Scientist: The surface this binder covers takes in an exposed strand, several helices and the neighbouring loops of a bacterial MaoC family dehydratase.

The target sequence is: MLDRTLIGHRFPPFQVELEKGRLRLFAKAIGETNPIYTDEDAARTAGYRSLPMPPTYPFCLGKDIPDPFDTLHLFGLDFAEILHGEQSFRYRLPACAGDTLYGQKRVSDIYARKNGALEFIVVVTEFKDGEGRVVCEAEQTIVVQRRAGS

The starting minibinder, 87 residues long, is: SADYDKPIRVILVLLLRPLTRRELEALALRLAREAMGGEEPTHRLFVVLSPEDAEFLGDAAVGRFRFPSDTEVTVVFIPGGVSVKDD

In silico complex, binder last:
């Protein structure tokens, strides 16, 4: 059973600057063809200060921390053959190239299903701008499956 | 305009063993369908990243699936010490 006293645990805060080169590469890697994500003139014509970050880009921002597997390490989890989760994003404000975002991750919930055979860790990362306004929240649900006899 | 107001879901898969492009694409489609209650996507894209892009982004492969509800589901495969293998 996962340690439910870890609900509320806060990871170290981090910051990241949104860089045009990385934003363009991300758009390419996910097959995004809308020119607002790669052509700054198109972005400005659409009303953005510069290239807006693609809606799923905050996923990449969590990889800029020293331990991108910090949640698994916190819970002392061994790797499963395939360990997967789901992430969703809720935006309050847009963010563009040149902006700095300030992120902090916390354990939001821990629960079990199927008499403990499936356990769930919910982690929320809140991203704020330089004025302390919430830009987006990224919610990740991680599914933990214990092997028989472990 | 950016699609900040539309439902956006990302499924993250940690690769702990090598899988082929075909296996990853099938897994991505299955996961996206399951997330959408069995609904069929109207558009799909699947990309295996070059070694240089994978190192820079930390992703091995990405699937993008758009559904009739205008929901987009993205499936991202993260290398867990392994790489995508040939079919």
């Amino acid at each position: 059973m996962l340690d439910r006293t870890l609900i509320g645990h806060r990871f170290p805060p981090f910051q990241v600057e949104l860089e045009k080169g990385r934003l363009r590469l991300f758009a390419k890697a996910i097959g995004e063809t809308n020119p607002i994500y790669t052509d700054e003139d198109a972005a400005r014509t659409a009303g953005y200060r510069s290239l807006p970050m693609p809606p799923t880009y905050p996923f990449c921002l969590g990889k800029d921390i020293p331990d991108p597997f910090d949640t698994l390490h916190l819970f002392g989890l061994d790797f499963a053959e395939i360990l997967h989760g789901e992430q969703s994003f809720r935006y309050r404000l847009p963010a563009c190239a040149g902006d700095t975002l300030y992120g902090q991750k916390r354990v939001s919930d821990i629960y079990a299903r199927k008499n403990g055979a499936l356990e769930f860790i919910v982690v929320v990362t809140e991203f704020k701008d330089g004025e302390g306004r919430v830009v987006c929240e990224a919610e990740q649900t991680i599914v933990v499956q214990r092997r028989a006899g472990s | 305009s950016a699609d900040y107001d539309k439902p956006i879901r990302v499924i993250l898969v940690l690769l702990l063993r090598p899988l082929t492009r075909r296996e990853l694409e099938a897994l991505a489609l299955r996961l996206a369908r399951e997330a959408m209650g069995g609904e069929e996507p109207t558009h799909r894209l699947f990309v295996v990243l070059s070694p240089e892009d994978a190192e820079f982004l930390g992703d091995a492969a990405v699937g993008r699936f758009r559904f009739p509800s205008d929901t987009e589901v993205t499936v991202v495969f993260i290398p867990g010490g392994v790489s995508v293998k040939d079919d």

How do they fit together?

Colleague: All structures and binding effects here are inferred by computation, with none measured. The binder's first strand pairs with the target strand around Gly85 and Gln87, while its second helix and other strands meet the target's helices. Each variant is made from and compared with the best design so far, which we call the template.

Scientist: Binder Val10, in the first strand, rests against target Thr56 and Phe89 and shares a backbone hydrogen bond with Gln87. What's the verdict on V10S?

Colleague: Unfavorable: weaker predicted binding. The variant has no reliable pose, so its contacts are unknown. Serine can make the same backbone bond, which suggests that the cost lies in losing valine's nonpolar packing and its preference for strands.

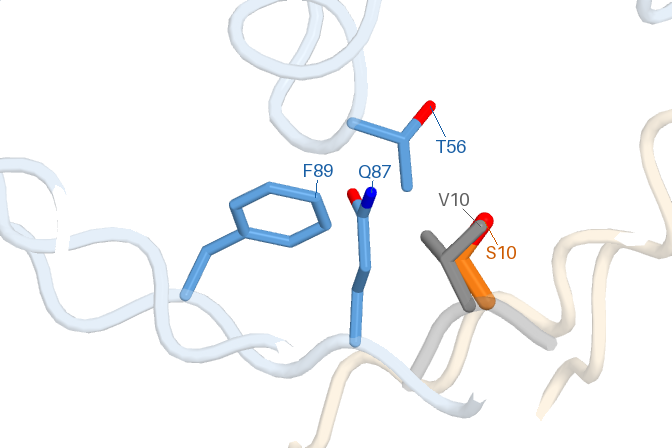
V10S beside target Thr56, Gln87 and Phe89, with the old side chain gray, the new one orange and target residues blue. In every panel, a dashed line is a polar contact in that particular model; only those that persist from model to model count as bonds in the text.

Scientist: Next door, binder Arg9 forms a salt bridge with target Glu86. With R9E, would the binder hold on more firmly?

Colleague: No, less firmly, by the prediction. Its placement is uncertain, but reversing the charge probably turns an attraction to Glu86 into a repulsion.

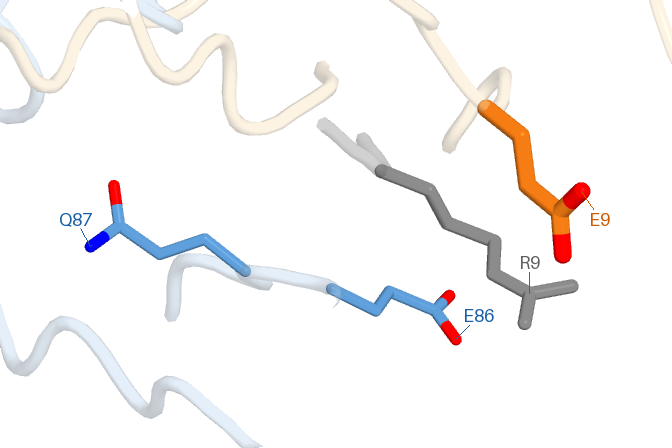
R9E laid onto the template's pose, with target Glu86 and Gln87.

Scientist: Consider L27M in the binder's first helix, where leucine only grazes target Ile82. Does it raise, lower or preserve binding?

Colleague: It preserves predicted binding, and the template stays as it is. Methionine makes no lasting target contact, so this position seems too peripheral for the swap to matter.

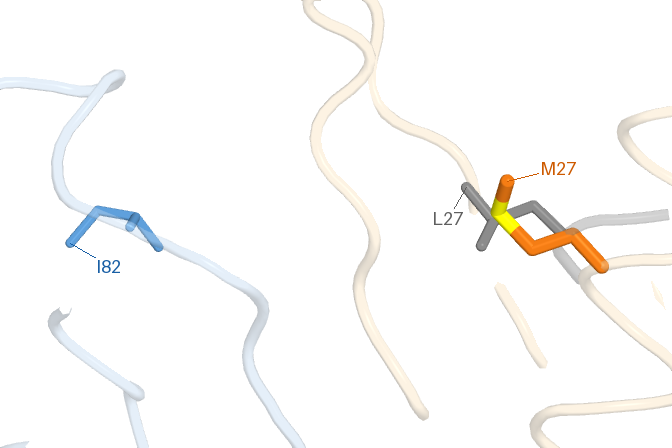
L27M with target Ile82.

Scientist: Binder Arg64, in the third strand, lies against target Ile30, hydrogen bonds to the backbone of Ile30 and Gly31, and forms a salt bridge with Glu32. Does R64F make the binder stick better?

Colleague: No, it makes modelled binding worse. No dependable pose emerges. Phenylalanine offers bulk, but its side chain has neither a charge nor hydrogen bond donors, which likely explains the loss.

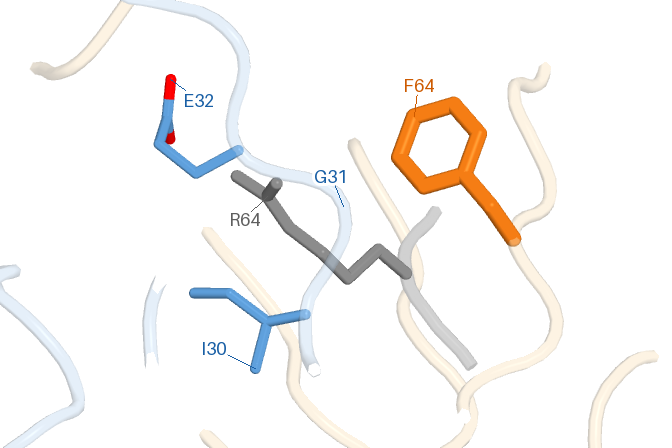
R64F laid onto the template's pose, with target Ile30, Gly31 and Glu32.

Scientist: If we make R64M, putting a flexible chain where arginine meets that same target patch, do we lose affinity?

Colleague: Yes, predicted affinity falls. The new contacts are unresolved. Methionine resembles arginine's hydrocarbon stem, so the missing polar tip appears to matter.

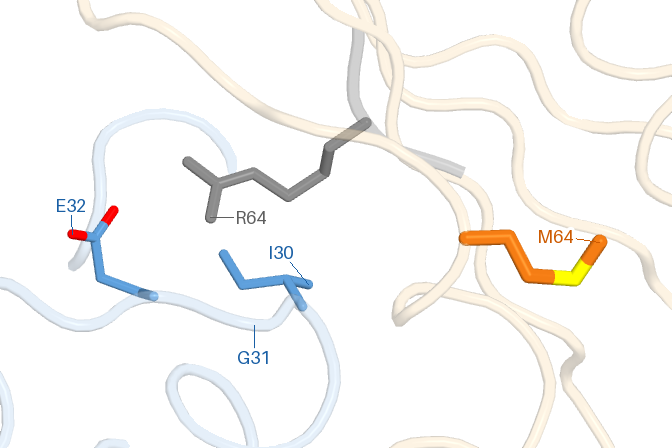
R64M laid onto the template's pose, with target Ile30, Gly31 and Glu32.

Scientist: Tyr4, in the binder's opening loop, touches target Pro55, Tyr91 and Pro94 and hydrogen bonds to the backbone of Met53. Would the Y4P variant bind weaker or stronger?

Colleague: Weaker, the prediction suggests, with no clear bound arrangement. Proline lacks both the aromatic ring and the hydroxyl, so it probably gives up packing and the hydrogen bond together.

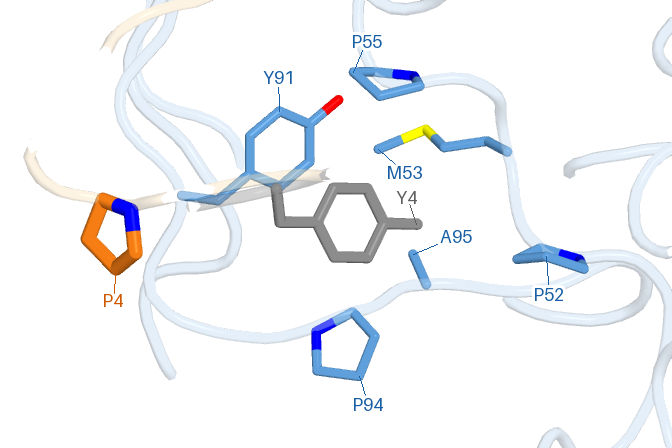
Y4P laid onto the template's pose, with target Met53, Pro55, Tyr91 and Pro94.

Scientist: Ile78, in the binder's fourth strand, has no consistent contact with the target. What's the verdict on I78Y?

Colleague: Indifferent: no real change in computed binding, so isoleucine stays. The pose is too uncertain to tell whether the larger ring reaches anything.

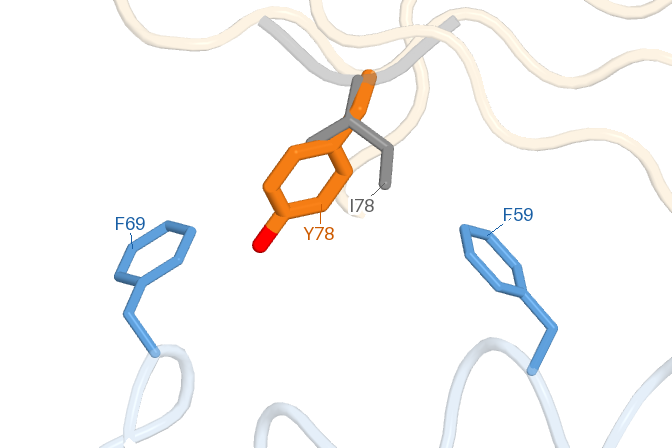
I78Y with target Phe59 and Phe69.

Scientist: Back to binder Arg64 and its bonds to target Ile30, Gly31 and Glu32. Would R64A give a firmer hold?

Colleague: No, a looser one is expected. There is no trustworthy pose, but alanine is presumably too short to replace either arginine's packing or its polar bonds.

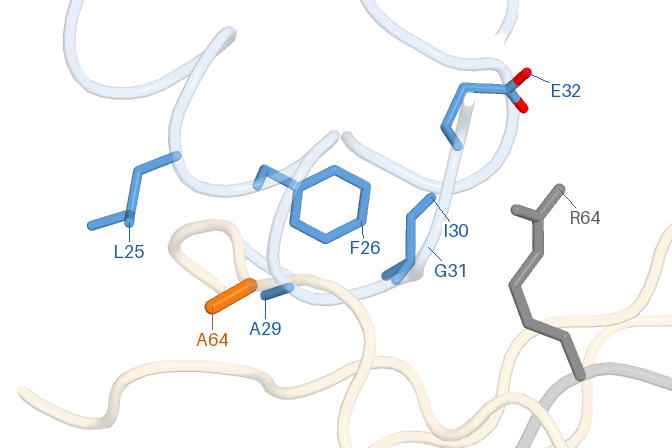
R64A laid onto the template's pose, with target residues including Ile30, Gly31 and Glu32.

Scientist: Consider R64D, an acid in place of the arginine that pairs with target Glu32. What does that do to binding?

Colleague: It lowers predicted binding. The geometry is again unsettled. Aspartate cannot donate arginine's hydrogen bonds and may repel Glu32. With aromatic, flexible, small and acidic replacements all worse, the site seems to favor a long, positively charged donor.

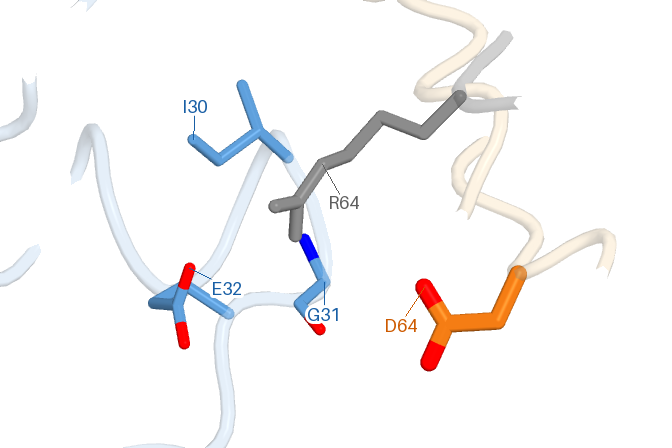
R64D laid onto the template's pose, with target Ile30, Gly31 and Glu32.

Scientist: Binder Leu16, in the loop after the first strand, leans on target Phe79, Ala80 and Glu81. Does L16M improve the grip?

Colleague: No, modelled binding stays roughly where it was, and leucine is retained. Methionine's contacts cannot be assigned with confidence, though a similarly sized nonpolar chain could plausibly do the same job.

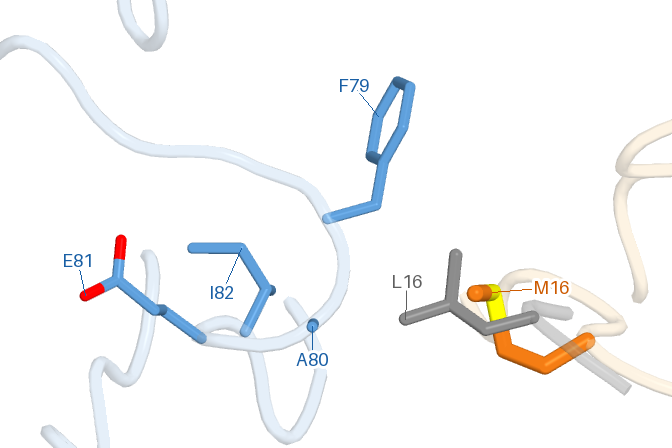
L16M with target Phe79, Ala80, Glu81 and Ile82.

Scientist: Leu57, in the binder's second helix, sits against target Leu25 and Phe26, and its backbone hydrogen bonds to Lys63. If we make L57G, do we lose affinity?

Colleague: Yes, computed affinity drops, and the binder cannot be placed reliably. Glycine removes the side chain covering those two hydrophobic residues, and its flexibility may also loosen the helix.

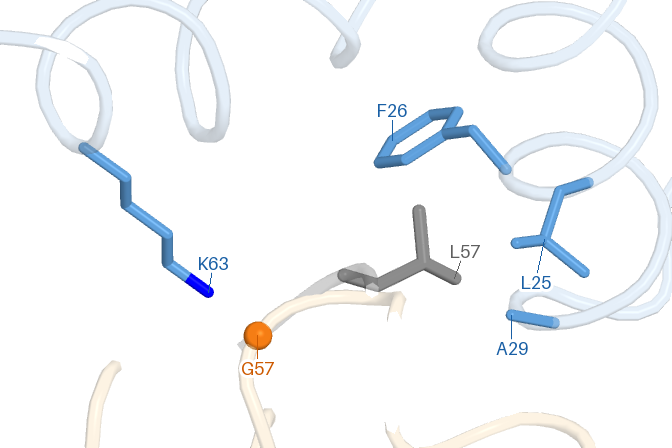
L57G with target Leu25, Phe26, Ala29 and Lys63.

Scientist: Y4F keeps the ring of binder Tyr4, which meets target Pro55, Tyr91 and Pro94, and removes its hydroxyl. Weaker or stronger?

Colleague: Most likely weaker, as modelled. Without a firm pose the reason is tentative, but since only the hydroxyl differs, its hydrogen bond to the backbone of target Met53 looks important.

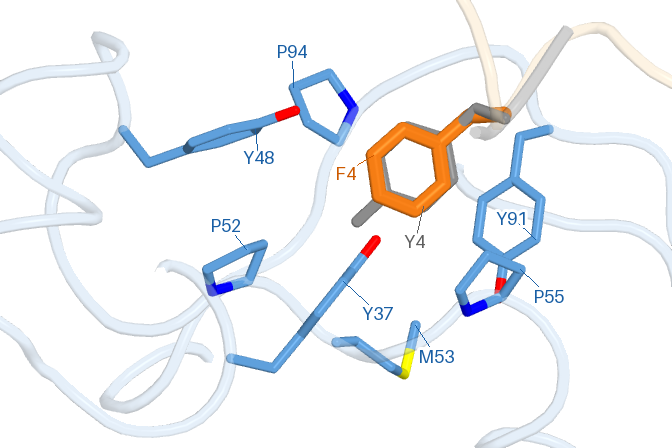
Y4F with target Met53, Pro55, Tyr91 and Pro94.

Scientist: Binder Arg17, a loop residue, lies against target Glu81 and makes a salt bridge with it. What's the verdict on R17K?

Colleague: No real change in predicted binding, so the template keeps arginine. Lysine retains the charge but has no persistent target contact, suggesting that this particular bridge contributes little.

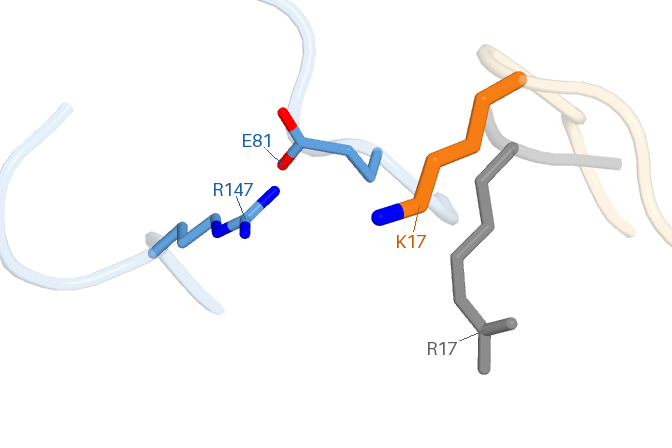
R17K with target Glu81 and Arg147.

Scientist: Val76, in the binder's fourth strand, touches target Phe59. With V76F, would the binder hold on more firmly?

Colleague: Yes, far more firmly in the prediction, and this variant becomes the template. Phe76 reaches target Phe26, Ile30 and Thr56 as well as Phe59, apparently filling a largely hydrophobic hollow that valine is too small for. Nearby, binder Leu57 gains contact with target Cys60, and binder Asp59 with target Phe59. Target Lys63 loses its hydrogen bond to binder Gly58 and its salt bridge with binder Asp59, but the added packing seems to outweigh that.

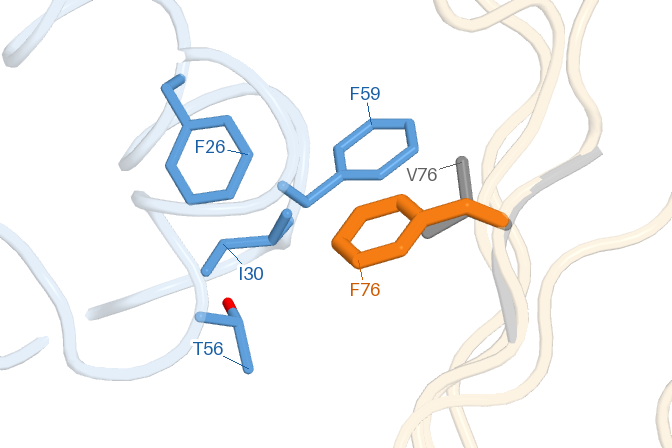
V76F with target Phe26, Ile30, Thr56 and Phe59.

Scientist: Consider D59I, in the binder loop where aspartate now lies against the target's Phe59. Does it raise, lower or preserve binding?

Colleague: It raises predicted binding, and the mutation joins V76F in the template. Isoleucine contacts both Phe26 and Phe59 of the target, although binder Leu57 no longer touches target Cys60. A nonpolar side chain probably suits these rings better than an acid that has lost its charged partner.

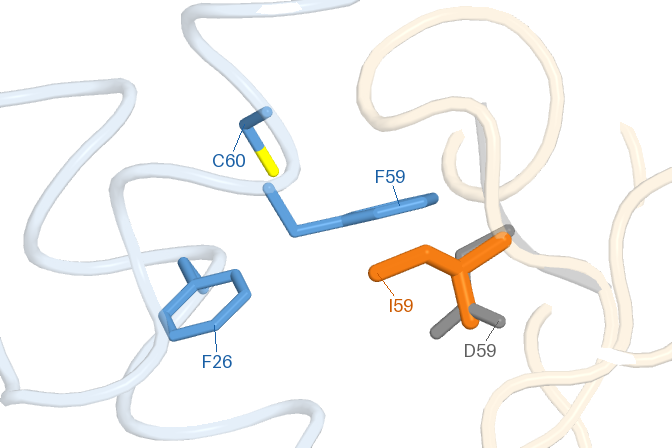
D59I with target Phe26, Phe59 and Cys60.

Scientist: Binder Phe56, in the second helix, rests on target Arg22 and Leu25. Does F56E make the binder stick better?

Colleague: No, computed binding stays about level, and phenylalanine remains. Glutamate forms a salt bridge with Arg22 and still touches Leu25, so the charge pair may simply offset the loss of the ring.

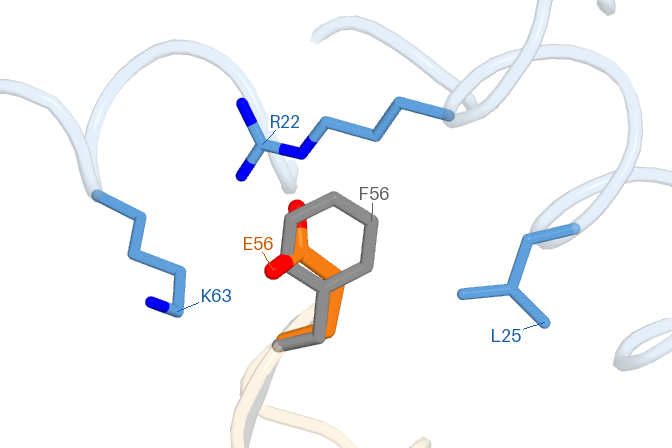
F56E with target Arg22, Leu25 and Lys63.

Scientist: Binder Tyr4 still bonds to target Met53 and nestles among Pro55, Tyr91 and Pro94. If we make Y4V, do we lose affinity?

Colleague: Yes, predicted affinity falls sharply, so tyrosine stays. Valine makes no stable target contact. Binder Ala2 also loses target Tyr37 and Tyr48, and binder Leu12 loses target Gln140. Binder Ile8 gains packing and a backbone bond with target Phe89, and binder Thr74 meets target Thr56, but these do not compensate. Tyrosine probably anchors the whole opening loop.

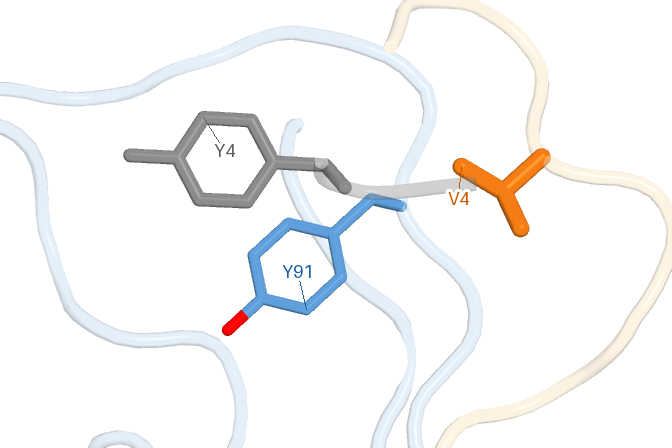
Y4V with the template laid onto the variant's pose, beside target Tyr91.

Scientist: Val47, in the binder's second strand, just brushes target Ala29. Would the V47N variant bind weaker than the template, or stronger?

Colleague: Stronger, by the prediction, and it becomes the template. Asparagine hydrogen bonds to the backbone of Ala29. Its amide likely satisfies an exposed carbonyl near the end of that target helix, which valine's side chain cannot do.

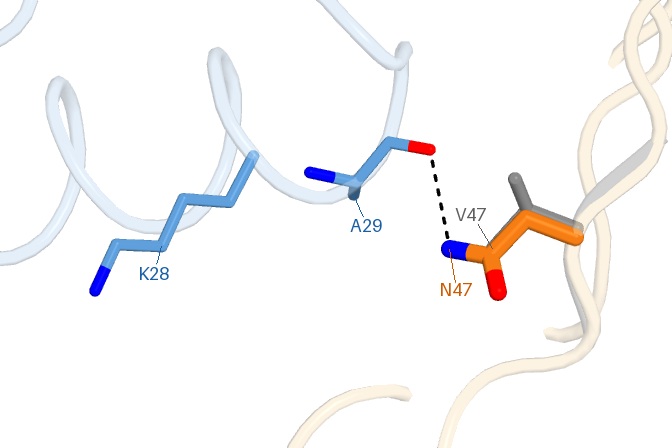
V47N with target Lys28 and Ala29.

Scientist: Which design comes out best overall?

Colleague: The one carrying V76F, D59I and V47N. Its predicted binding is far better than the starting design's, and its interface is modelled with confidence.

Its sequence is: SADYDKPIRVILVLLLRPLTRRELEALALRLAREAMGGEEPTHRLFNVLSPEDAEFLGIAAVGRFRFPSDTEVTVFFIPGGVSVKDD

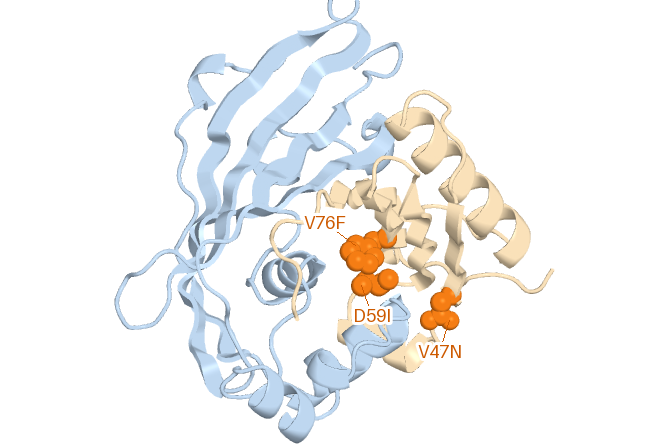
The whole final complex, with the target pale blue, the binder pale orange and side chains that differ from the start as orange spheres.

Scientist: So what does this target want from a binder?

Colleague: The predictions favor a strand paired with target Gly85 and Gln87, with a nonpolar side chain like valine at binder position 10. They also favor hydrophobic cover for target Leu25, Phe26, Ile30 and Phe59, supplied by an aromatic ring at binder position 76, leucine at 57 and, with that ring in place, isoleucine at 59.

Around that core they favor specific polar partners: binder Tyr4, hydroxyl included, for the backbone of target Met53; binder Arg64 for target Glu32 and the Ile30 backbone; binder Asn47 for the backbone of target Ala29; and binder Arg9 for target Glu86.

They argue against acids at binder positions 9 and 64, nonpolar substitutes for Arg64, replacing Tyr4, and stripping the nonpolar bulk from Val10 or Leu57. Binder positions 16, 17, 27, 56 and 78 each tolerate the one mutation tried, with no clear predicted gain.